# Side-chain replacements in a minibinder against a DUF655 domain-containing protein

The target was a DUF655 domain-containing protein.

Target sequence: METVLFLSQHHLRSSDSMQPRGHSSPADEAGPLEGETHARVLDHQSSGLIQAITENGMYLIRMRASVDGATHAAGTLIELGTVNVLGTVRHRDLSAFSQSCLHEVVKSILSDNPEVCLSFYNRAGNLTLKMHAFQLLEGIGKSKALSMVEIRGRVGWETIASLDEACQIDAADLLANRLCQEIADPHMTPNLLDLLIRA

Starting minibinder sequence: SRARRDVRLALVTATSYSAEIPDDATREELERMLEAAEDDLEQDERFFAEFEEEGALTDDEREQFEEAIEQKRRLIEMIRERMQ

Computed backbone of the complex, before any changes:
Amino acid sequence: METVLFLSQHHLRSSDSMQPRGHSSPADEAGPLEGETHARVLDHQSSGLIQAITENGMYLIRMRASVDGATHAAGTLIELGTVNVLGTVRHRDLSAFSQSCLHEVVKSILSDNPEVCLSFYNRAGNLTLKMHAFQLLEGIGKSKALSMVEIRGRVGWETIASLDEACQIDAADLLANRLCQEIADPHMTPNLLDLLIRA
Amino acid sequence: SRARRDVRLALVTATSYSAEIPDDATREELERMLEAAEDDLEQDERFFAEFEEEGALTDDEREQFEEAIEQKRRLIEMIRERMQ
């Protein structure tokens, strides 16, 4: 009872409400998009609207390209100063195409910024007396989690490639799956988006 | 920053730790819980010492870490008393 209340209260304090769409650039406001400079395209619709995910905080946003008529493929990195950011959106507001490519785009963000992945795998510990945080990852059961902790030892891994080889996993894929689940369900606890991505 | 992420992850795992011991736990289950709790405490103490040496903790974060470590020591004592 007390542990459940503690986790719920902690995540409520860490969970930020998304700011309404503003007229200033994301860098000028003290909202969730402060500090975002880039986003990756999820779906560039023929209407000119773009659904995207921000590089740093993995916020889902809507924007409009104001410069040319060329469409951007999913995964394309865009500098936010070159587009008109319309605001954040929820996962349920994403197009079917955006939802279908979200996993691969999140995985690309993790692969291109490996410190996030390495922090999780090198530092994660038990969540309860019976459950390790690696078990939050789909497909990782108790036996596999214990094996990974043993392989990690006190030294850990310097690269995602060495982690994958040692544990015979796709570390970025596993973490991307969990982060996508949390993007789709913000009430999921513990929330790795808040702990690893959104400071 | 990497330092902020590492502190946040370590602190949340230390402070989110579930401490409920089942009333009907067998001795074998208690021994496994004790080993896990002792390993977690050692890890928390190692990370705390590392963060203190690096100057990475705010006063509030230090207090939370110290409280989490103390609570885990009390949990270990409770498990040991149940095993007697």
């Amino acid at each position: 009872m007390e542990t459940v209340l503690f986790l719920s209260q902690h995540h409520l304090r860490s969970s930020d409400s998304m700011q309404p769409r503003g007229h200033s650039s994301p860098a000028d406001e003290a909202g969730p998009l402060e500090g975002e400079t880039h986003a990756r395209v999820l779906d560039h619709q023929s209407s000119g609207l773009i659904q995207a995910i921000t590089e740093n905080g993995m916020y889902l946003i809507r924007m409009r390209a104001s410069v040319d008529g060329a469409t951007h493929a999913a995964g394309t990195l865009i500098e936010l100063g070159t587009v008109n950011v319309l605001g954040t959106v929820r996962h349920r507001d994403l197009s079917a195409f955006s939802q279908s490519c979200l996993h691969e785009v999140v995985k690309s963000i993790l692969s291109d910024n490996p410190e996030v992945c390495l922090s999780f795998y090198n530092r994660a510990g038990n969540l309860t007396l019976k459950m390790h945080a690696f078990q939050l990852l789909e497909g990782i059961g108790k036996s596999k989690a214990l094996s990974m902790v043993e392989i990690r030892g006190r030294v850990g891994w310097e690269t995602i490639a060495s982690l994958d080889e040692a544990c015979q996993i796709d570390a970025a894929d596993l973490l991307a799956n969990r982060l996508c689940q949390e993007i789709a369900d913000p009430h999921m606890t513990p929330n790795l988006l808040d702990l690893l991505i959104r400071a | 920053s990497r330092a902020r992420r590492d502190v946040r992850l370590a602190l949340v795992t230390a402070t989110s730790y579930s401490a409920e011991i089942p009333d009907d736990a067998t001795r074998e289950e208690l021994e496994r819980m004790l080993e896990a709790a002792e390993d977690d405490l050692e890890q928390d103490e190692r990370f705390f010492a590392e963060f203190e040496e690096e100057g990475a903790l705010t006063d509030d974060e230090r207090e939370q870490f110290e409280e989490a470590i103390e609570q885990k020591r009390r949990l270990i004592e409770m498990i040991r008393e149940r095993m007697q």

All structures and binding effects described here were computed, and they would have to be confirmed by experiment.

## The binder's first helix

The first candidate carried R2H, and its predicted hold on the target was neither firmer nor looser than that of the starting design. Binder Arg2 lay against target Glu115, and histidine kept that contact in a shifted pose, suggesting that a full positive charge was not needed there. The starting design remained the current lead.

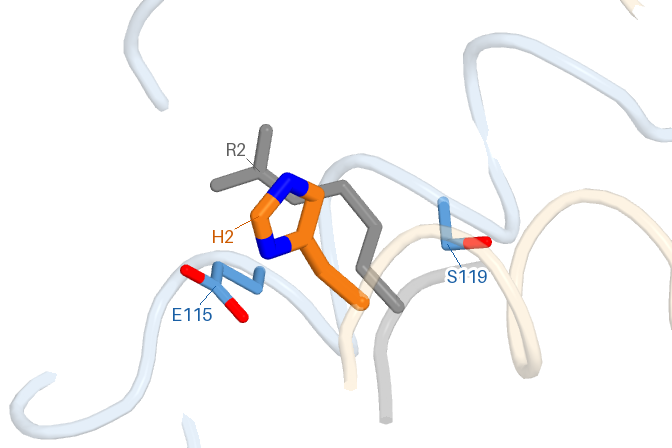
R2H beside target Glu115 and Ser119, with the old side chain in gray, the new one in orange and target residues in blue. The close-ups each come from a single predicted structure, whose polar contacts are dashed; the discussion ignores those that don't recur across predictions.

D6L diminished predicted affinity relative to the current lead. Binder Asp6 had formed a hydrogen bond with target Ser119 and a salt bridge with target Arg123. Leucine can form neither, which probably accounted for the loss, although the new complex could not be modelled reliably.

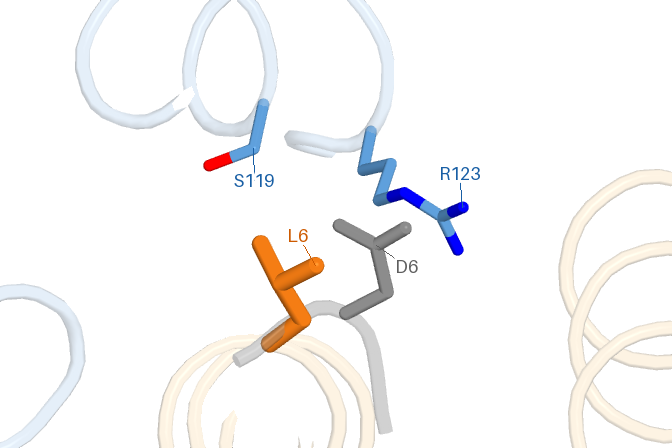
D6L with target Ser119 and Arg123.

After R8M, the computed affinity was about the same. Binder Arg8 rested against target Ala199, and so did methionine. Both side chains have a long, flexible nonpolar portion, which may have been all that this contact required.

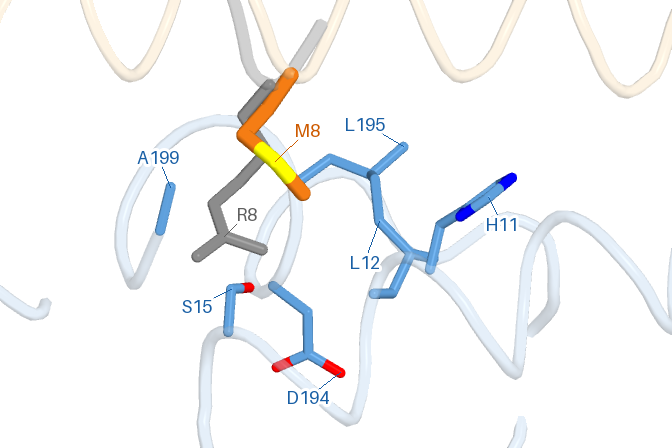
R8M among target Leu12, Asp194, Leu195 and Ala199.

## The binder's strand and its second and third helices

S18W was equivalent to the current lead in predicted binding. Ser18, in the binder's strand, had made a backbone-to-backbone hydrogen bond with target Leu127. Tryptophan instead lay against target Phe6, while binder Val12 gained contact with target His11. The added packing may have offset the lost hydrogen bond.

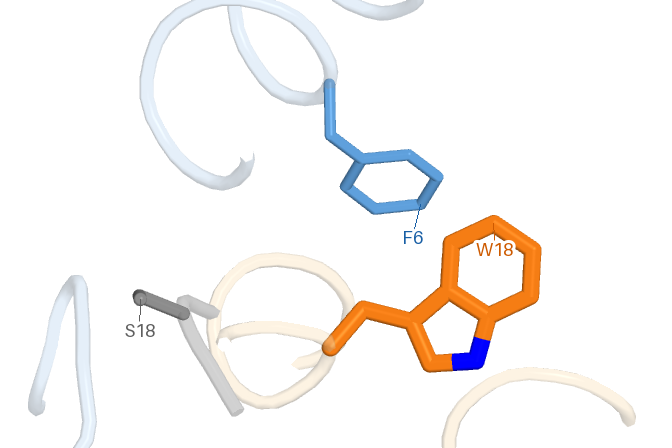
S18W near target Phe6, with the old binder superimposed on the new pose.

Judged against the current lead, the L75Q candidate was expected to hold the target about as firmly. Leu75, in the binder's third helix, only grazed target Leu129, whereas glutamine made fuller contact. The pose also moved, and binder Asp40 lost its hydrogen bond to target Asn126, so gain and loss may have cancelled.

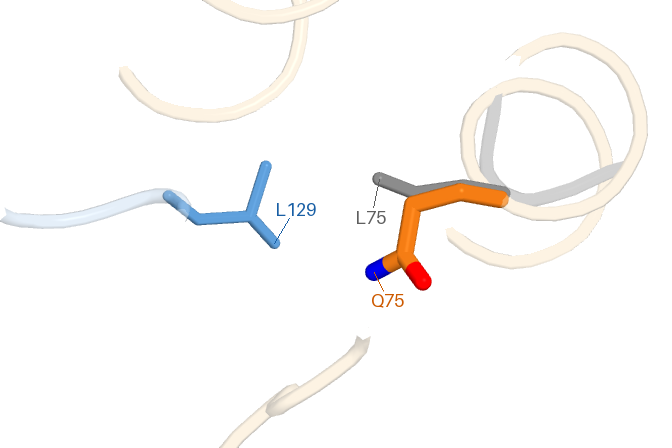
L75Q near target Leu129, with the old binder superimposed on the new pose.

F47E retained the modelled affinity of the current lead. Phe47, in the binder's second helix, had lain against target Arg123, and glutamate formed a salt bridge with the same residue. The binder shifted, and its Arg5 lost contact with target Ser119. Arg123 apparently accepted either an aromatic ring or an acid from this position.

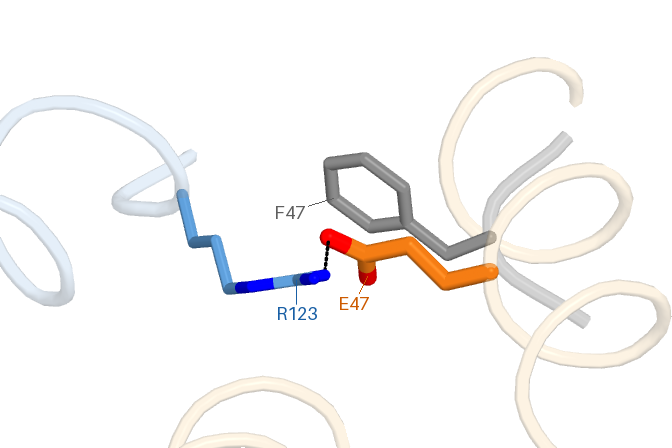
F47E beside target Arg123.

After S18Q, predicted affinity was essentially unchanged. Glutamine preserved the hydrogen bond between the binder's strand and target Leu127. That bond joined backbone atoms on both sides, which probably explained why a longer side chain made little difference.

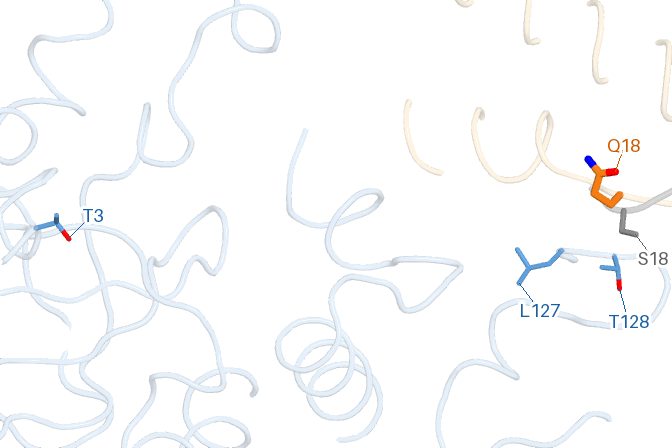
S18Q with target Thr3, Leu127 and Thr128.

## Charged and polar positions on the first helix

D6T gave weaker predicted binding than the current lead and yielded no dependable model of the complex. Threonine can form hydrogen bonds, but it cannot replace the salt bridge from binder Asp6 to target Arg123. Together with D6L, this suggested that the site beside target Ser119 and Arg123 called for a carboxylate, and that polarity alone was insufficient.

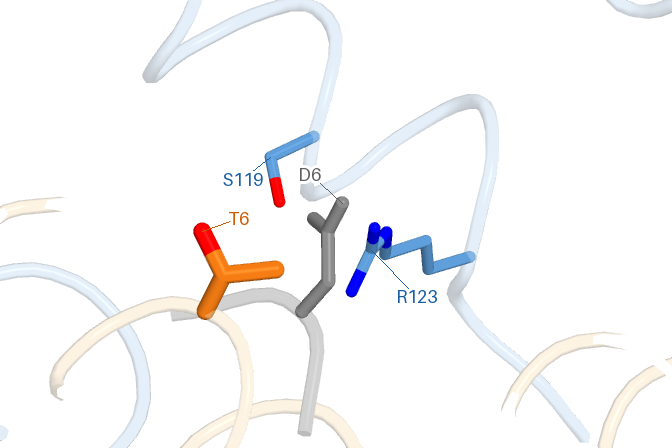
D6T with target Ser119 and Arg123.

The R8D candidate had a looser computed hold on the target than the current lead. Binder Arg8 had touched target Ala199, but with aspartate the binder's placement was uncertain. Because methionine had been tolerated, loss of the positive charge was an unlikely cause. The shorter side chain or its negative charge was more plausible.

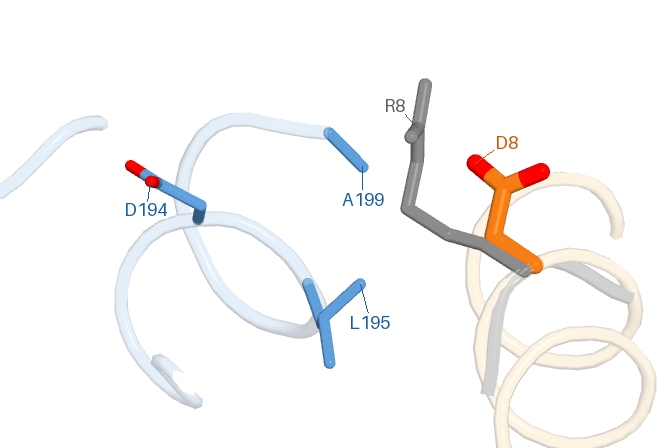
R8D with target Asp194, Leu195 and Ala199.

S16Q preserved the predicted affinity of the current lead. Ser16, at the end of the binder's first helix, brushed target Leu7 and Leu127. In a shifted pose, glutamine made only marginal contact with Leu127, so neither side chain seemed to contribute much.

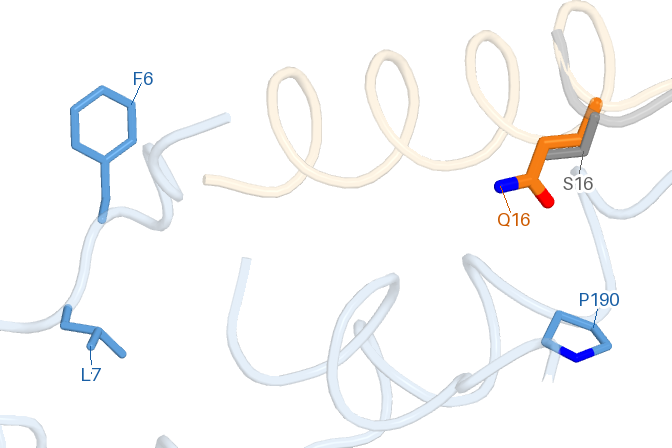
S16Q near target Phe6, Leu7 and Pro190.

## Positions facing target Leu129 and Arg154

After L75M, the expected affinity stayed about level with that of the current lead. Methionine settled against target Leu129, which binder Leu75 had scarcely reached. As with glutamine, closer contact from this third-helix position brought no evident benefit.

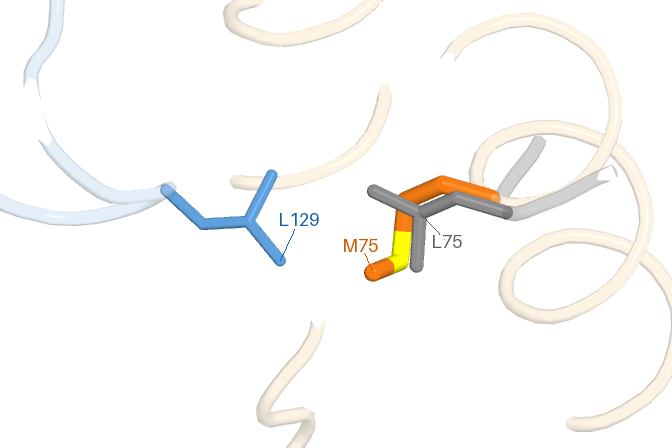
L75M beside target Leu129.

E42Q and the current lead were equivalent in modelled binding. Glu42, in the binder's second helix, had formed a salt bridge with target Arg154, whereas glutamine had no persistent partner. The pose shifted, and binder Arg8 gained a hydrogen bond to the backbone of target Leu195. Either the salt bridge was worth little or the new bond compensated for it.

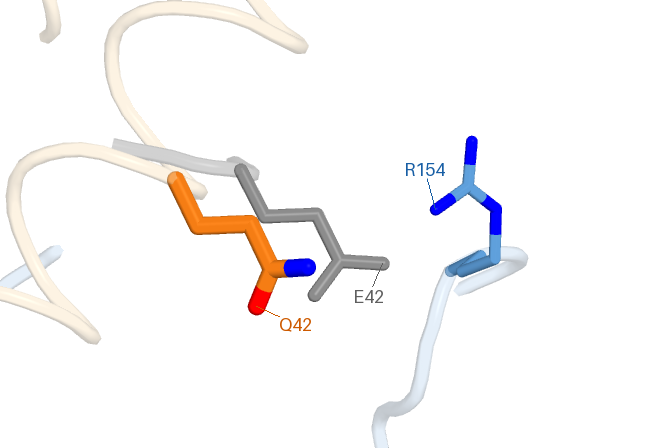
E42Q beside target Arg154.

## The first helix along target Glu115 to Ala124 and the C-terminus

Compared with the current lead, R8E loosened the predicted hold on the target. No reliable pose emerged to show what became of the contact between binder position 8 and target Ala199. Both acids had now fared worse where neutral methionine had not, which implicated charge more than length. Repulsion from nearby target Asp194 was one possible cause.

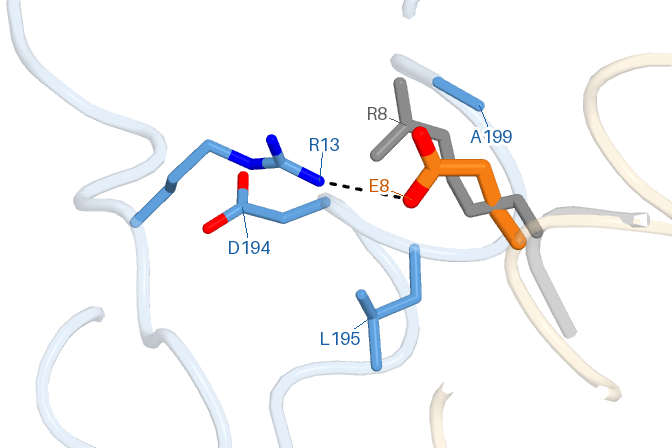
R8E among target Arg13, Asp194, Leu195 and Ala199.

With R2A, computed affinity was retained. Alanine gave up the contact between binder Arg2 and target Glu115, and the pose moved. Taken with R2H, the result indicated that this contact near the start of the helix was probably dispensable.

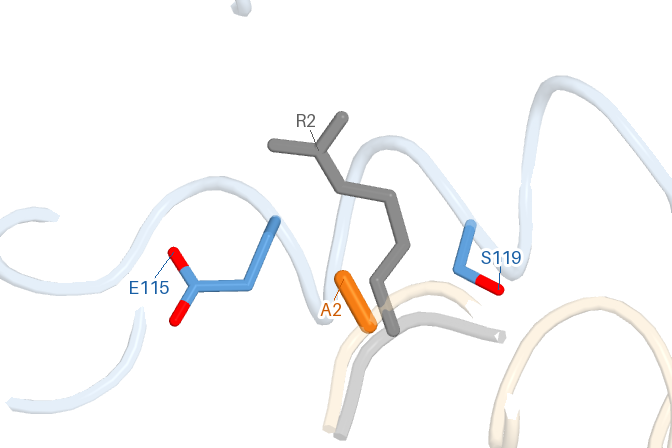
R2A with target Glu115 and Ser119.

After L9I, predicted affinity was far higher, and this candidate became the current lead. Binder Leu9 had contacted target Arg123 and Leu196. Isoleucine kept both and, in a shifted pose, also reached target Ser119, Ala124 and Leu195. Elsewhere, binder Arg8 gained a hydrogen bond to the backbone of target Leu195, and binder Thr13 came against target Gly125 and hydrogen-bonded to its backbone.

Isoleucine has the same volume as leucine but branches closer to the main chain. The gain therefore probably came from shape, which appeared to seat the helix more snugly and bring its neighbouring side chains within bonding distance of the target.

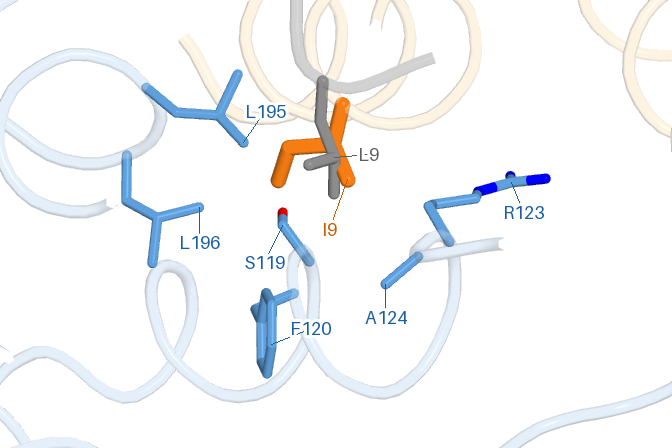
L9I among target Ser119, Phe120, Arg123, Ala124, Leu195 and Leu196.

## Nonpolar residues in the target's loops

A36V, added to L9I, gave stronger predicted binding than the current lead and was carried forward. Ala36, in the binder's second helix, had made only glancing contact with target Leu129, whereas valine fitted against it. The extra methyl groups probably filled a gap beside the leucine. The contacts did not explain why reaching Leu129 helped from here when it had not from binder position 75.

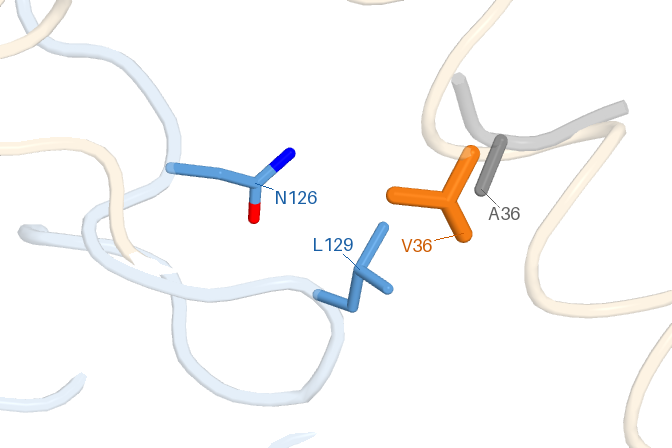
A36V with target Asn126 and Leu129.

Judged against the current lead, which now carried L9I+A36V, the Q71Y candidate had much the same modelled hold on the target. Gln71, in the binder's third helix, had rested against target Phe6. Tyrosine formed no lasting contact with that ring or any other target residue, suggesting that the original contact had mattered little. Gln71 was kept.

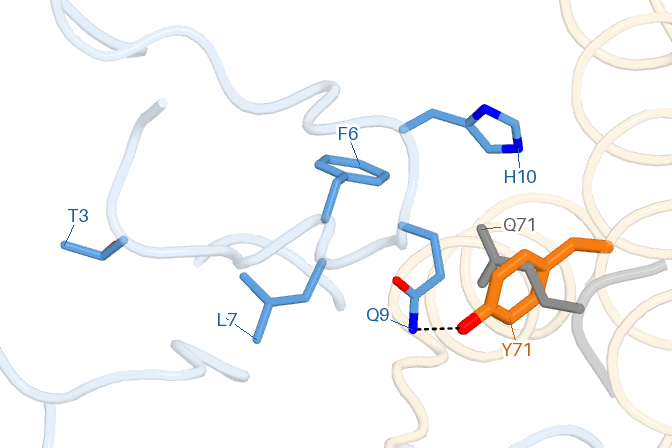
Q71Y near target Thr3, Phe6, Leu7, Gln9 and His10.

V12F greatly improved predicted affinity over the current lead and was adopted. Val12, in the binder's first helix, had contacted target Leu195. Phenylalanine maintained that contact and extended to target Pro190, while binder Arg8 gained contact with target Leu12. Aromatic rings sit favorably against proline, and the larger side chain probably buried nonpolar surface that valine could not reach.

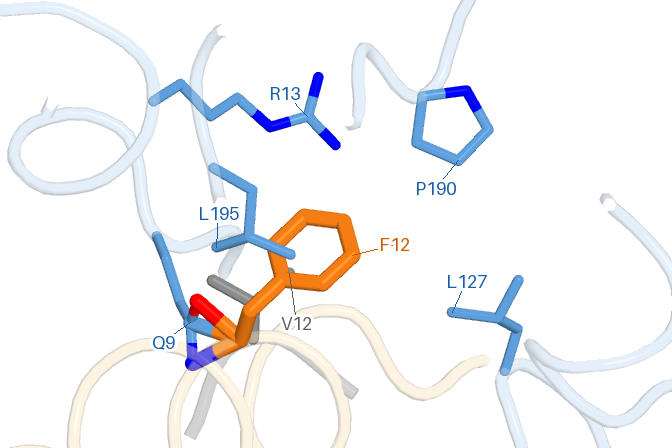
V12F among target Gln9, Arg13, Leu127, Pro190 and Leu195.

## The interface as a whole

The best design overall carried L9I+A36V+V12F. It was predicted to bind far more strongly than the starting design, and its interface was modelled with confidence.

Final minibinder sequence: SRARRDVRIALFTATSYSAEIPDDATREELERMLEVAEDDLEQDERFFAEFEEEGALTDDEREQFEEAIEQKRRLIEMIRERMQ

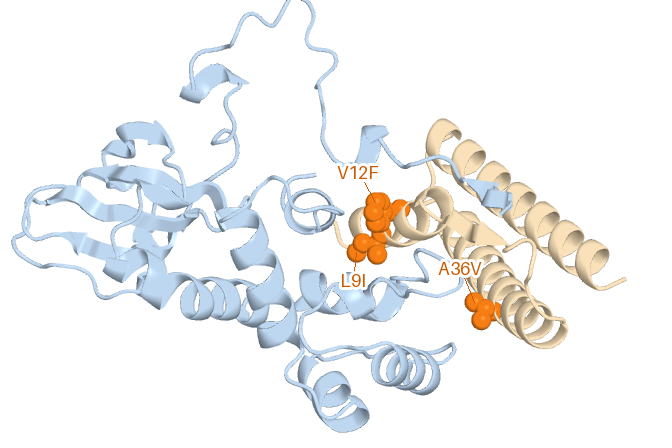
The final complex, with the target in pale blue, the binder in pale orange and the side chains changed by L9I+A36V+V12F as orange spheres.

The predictions favored a binder whose first helix fitted nonpolar side chains closely to the target. Position 9 did best with β-branched isoleucine, which in the final model lay among target Ser119, Phe120, Arg123, Ala124, Leu195 and Leu196. Position 12 benefited from an aromatic ring spanning target Pro190 and Leu195. On the second helix, a compact hydrophobic valine at position 36 was preferred to alanine against target Leu129.

Among polar positions, the predictions favored aspartate at binder position 6, paired with target Ser119 and Arg123, and a long, non-acidic side chain at position 8. Methionine matched arginine there in the starting design, although in the final model Arg8 also donated a hydrogen bond to the backbone of target Leu195, which methionine could not do. Further hydrogen bonds joined binder Thr13 to target Gly125 and binder Asp40 to target Asn126, and the binder's strand paired with the backbone of target Glu2 and Leu127. Their individual contributions were not isolated.

The predictions argued against trading binder Asp6 for an uncharged residue such as leucine or threonine, and against placing an acid at position 8. The replacements tried at binder positions 2, 16, 18, 42, 47, 71 and 75 made little difference, even when they added or removed a salt bridge. The computed gains came from better-fitting hydrophobic side chains at positions 9, 12 and 36, with Asp6 left in place.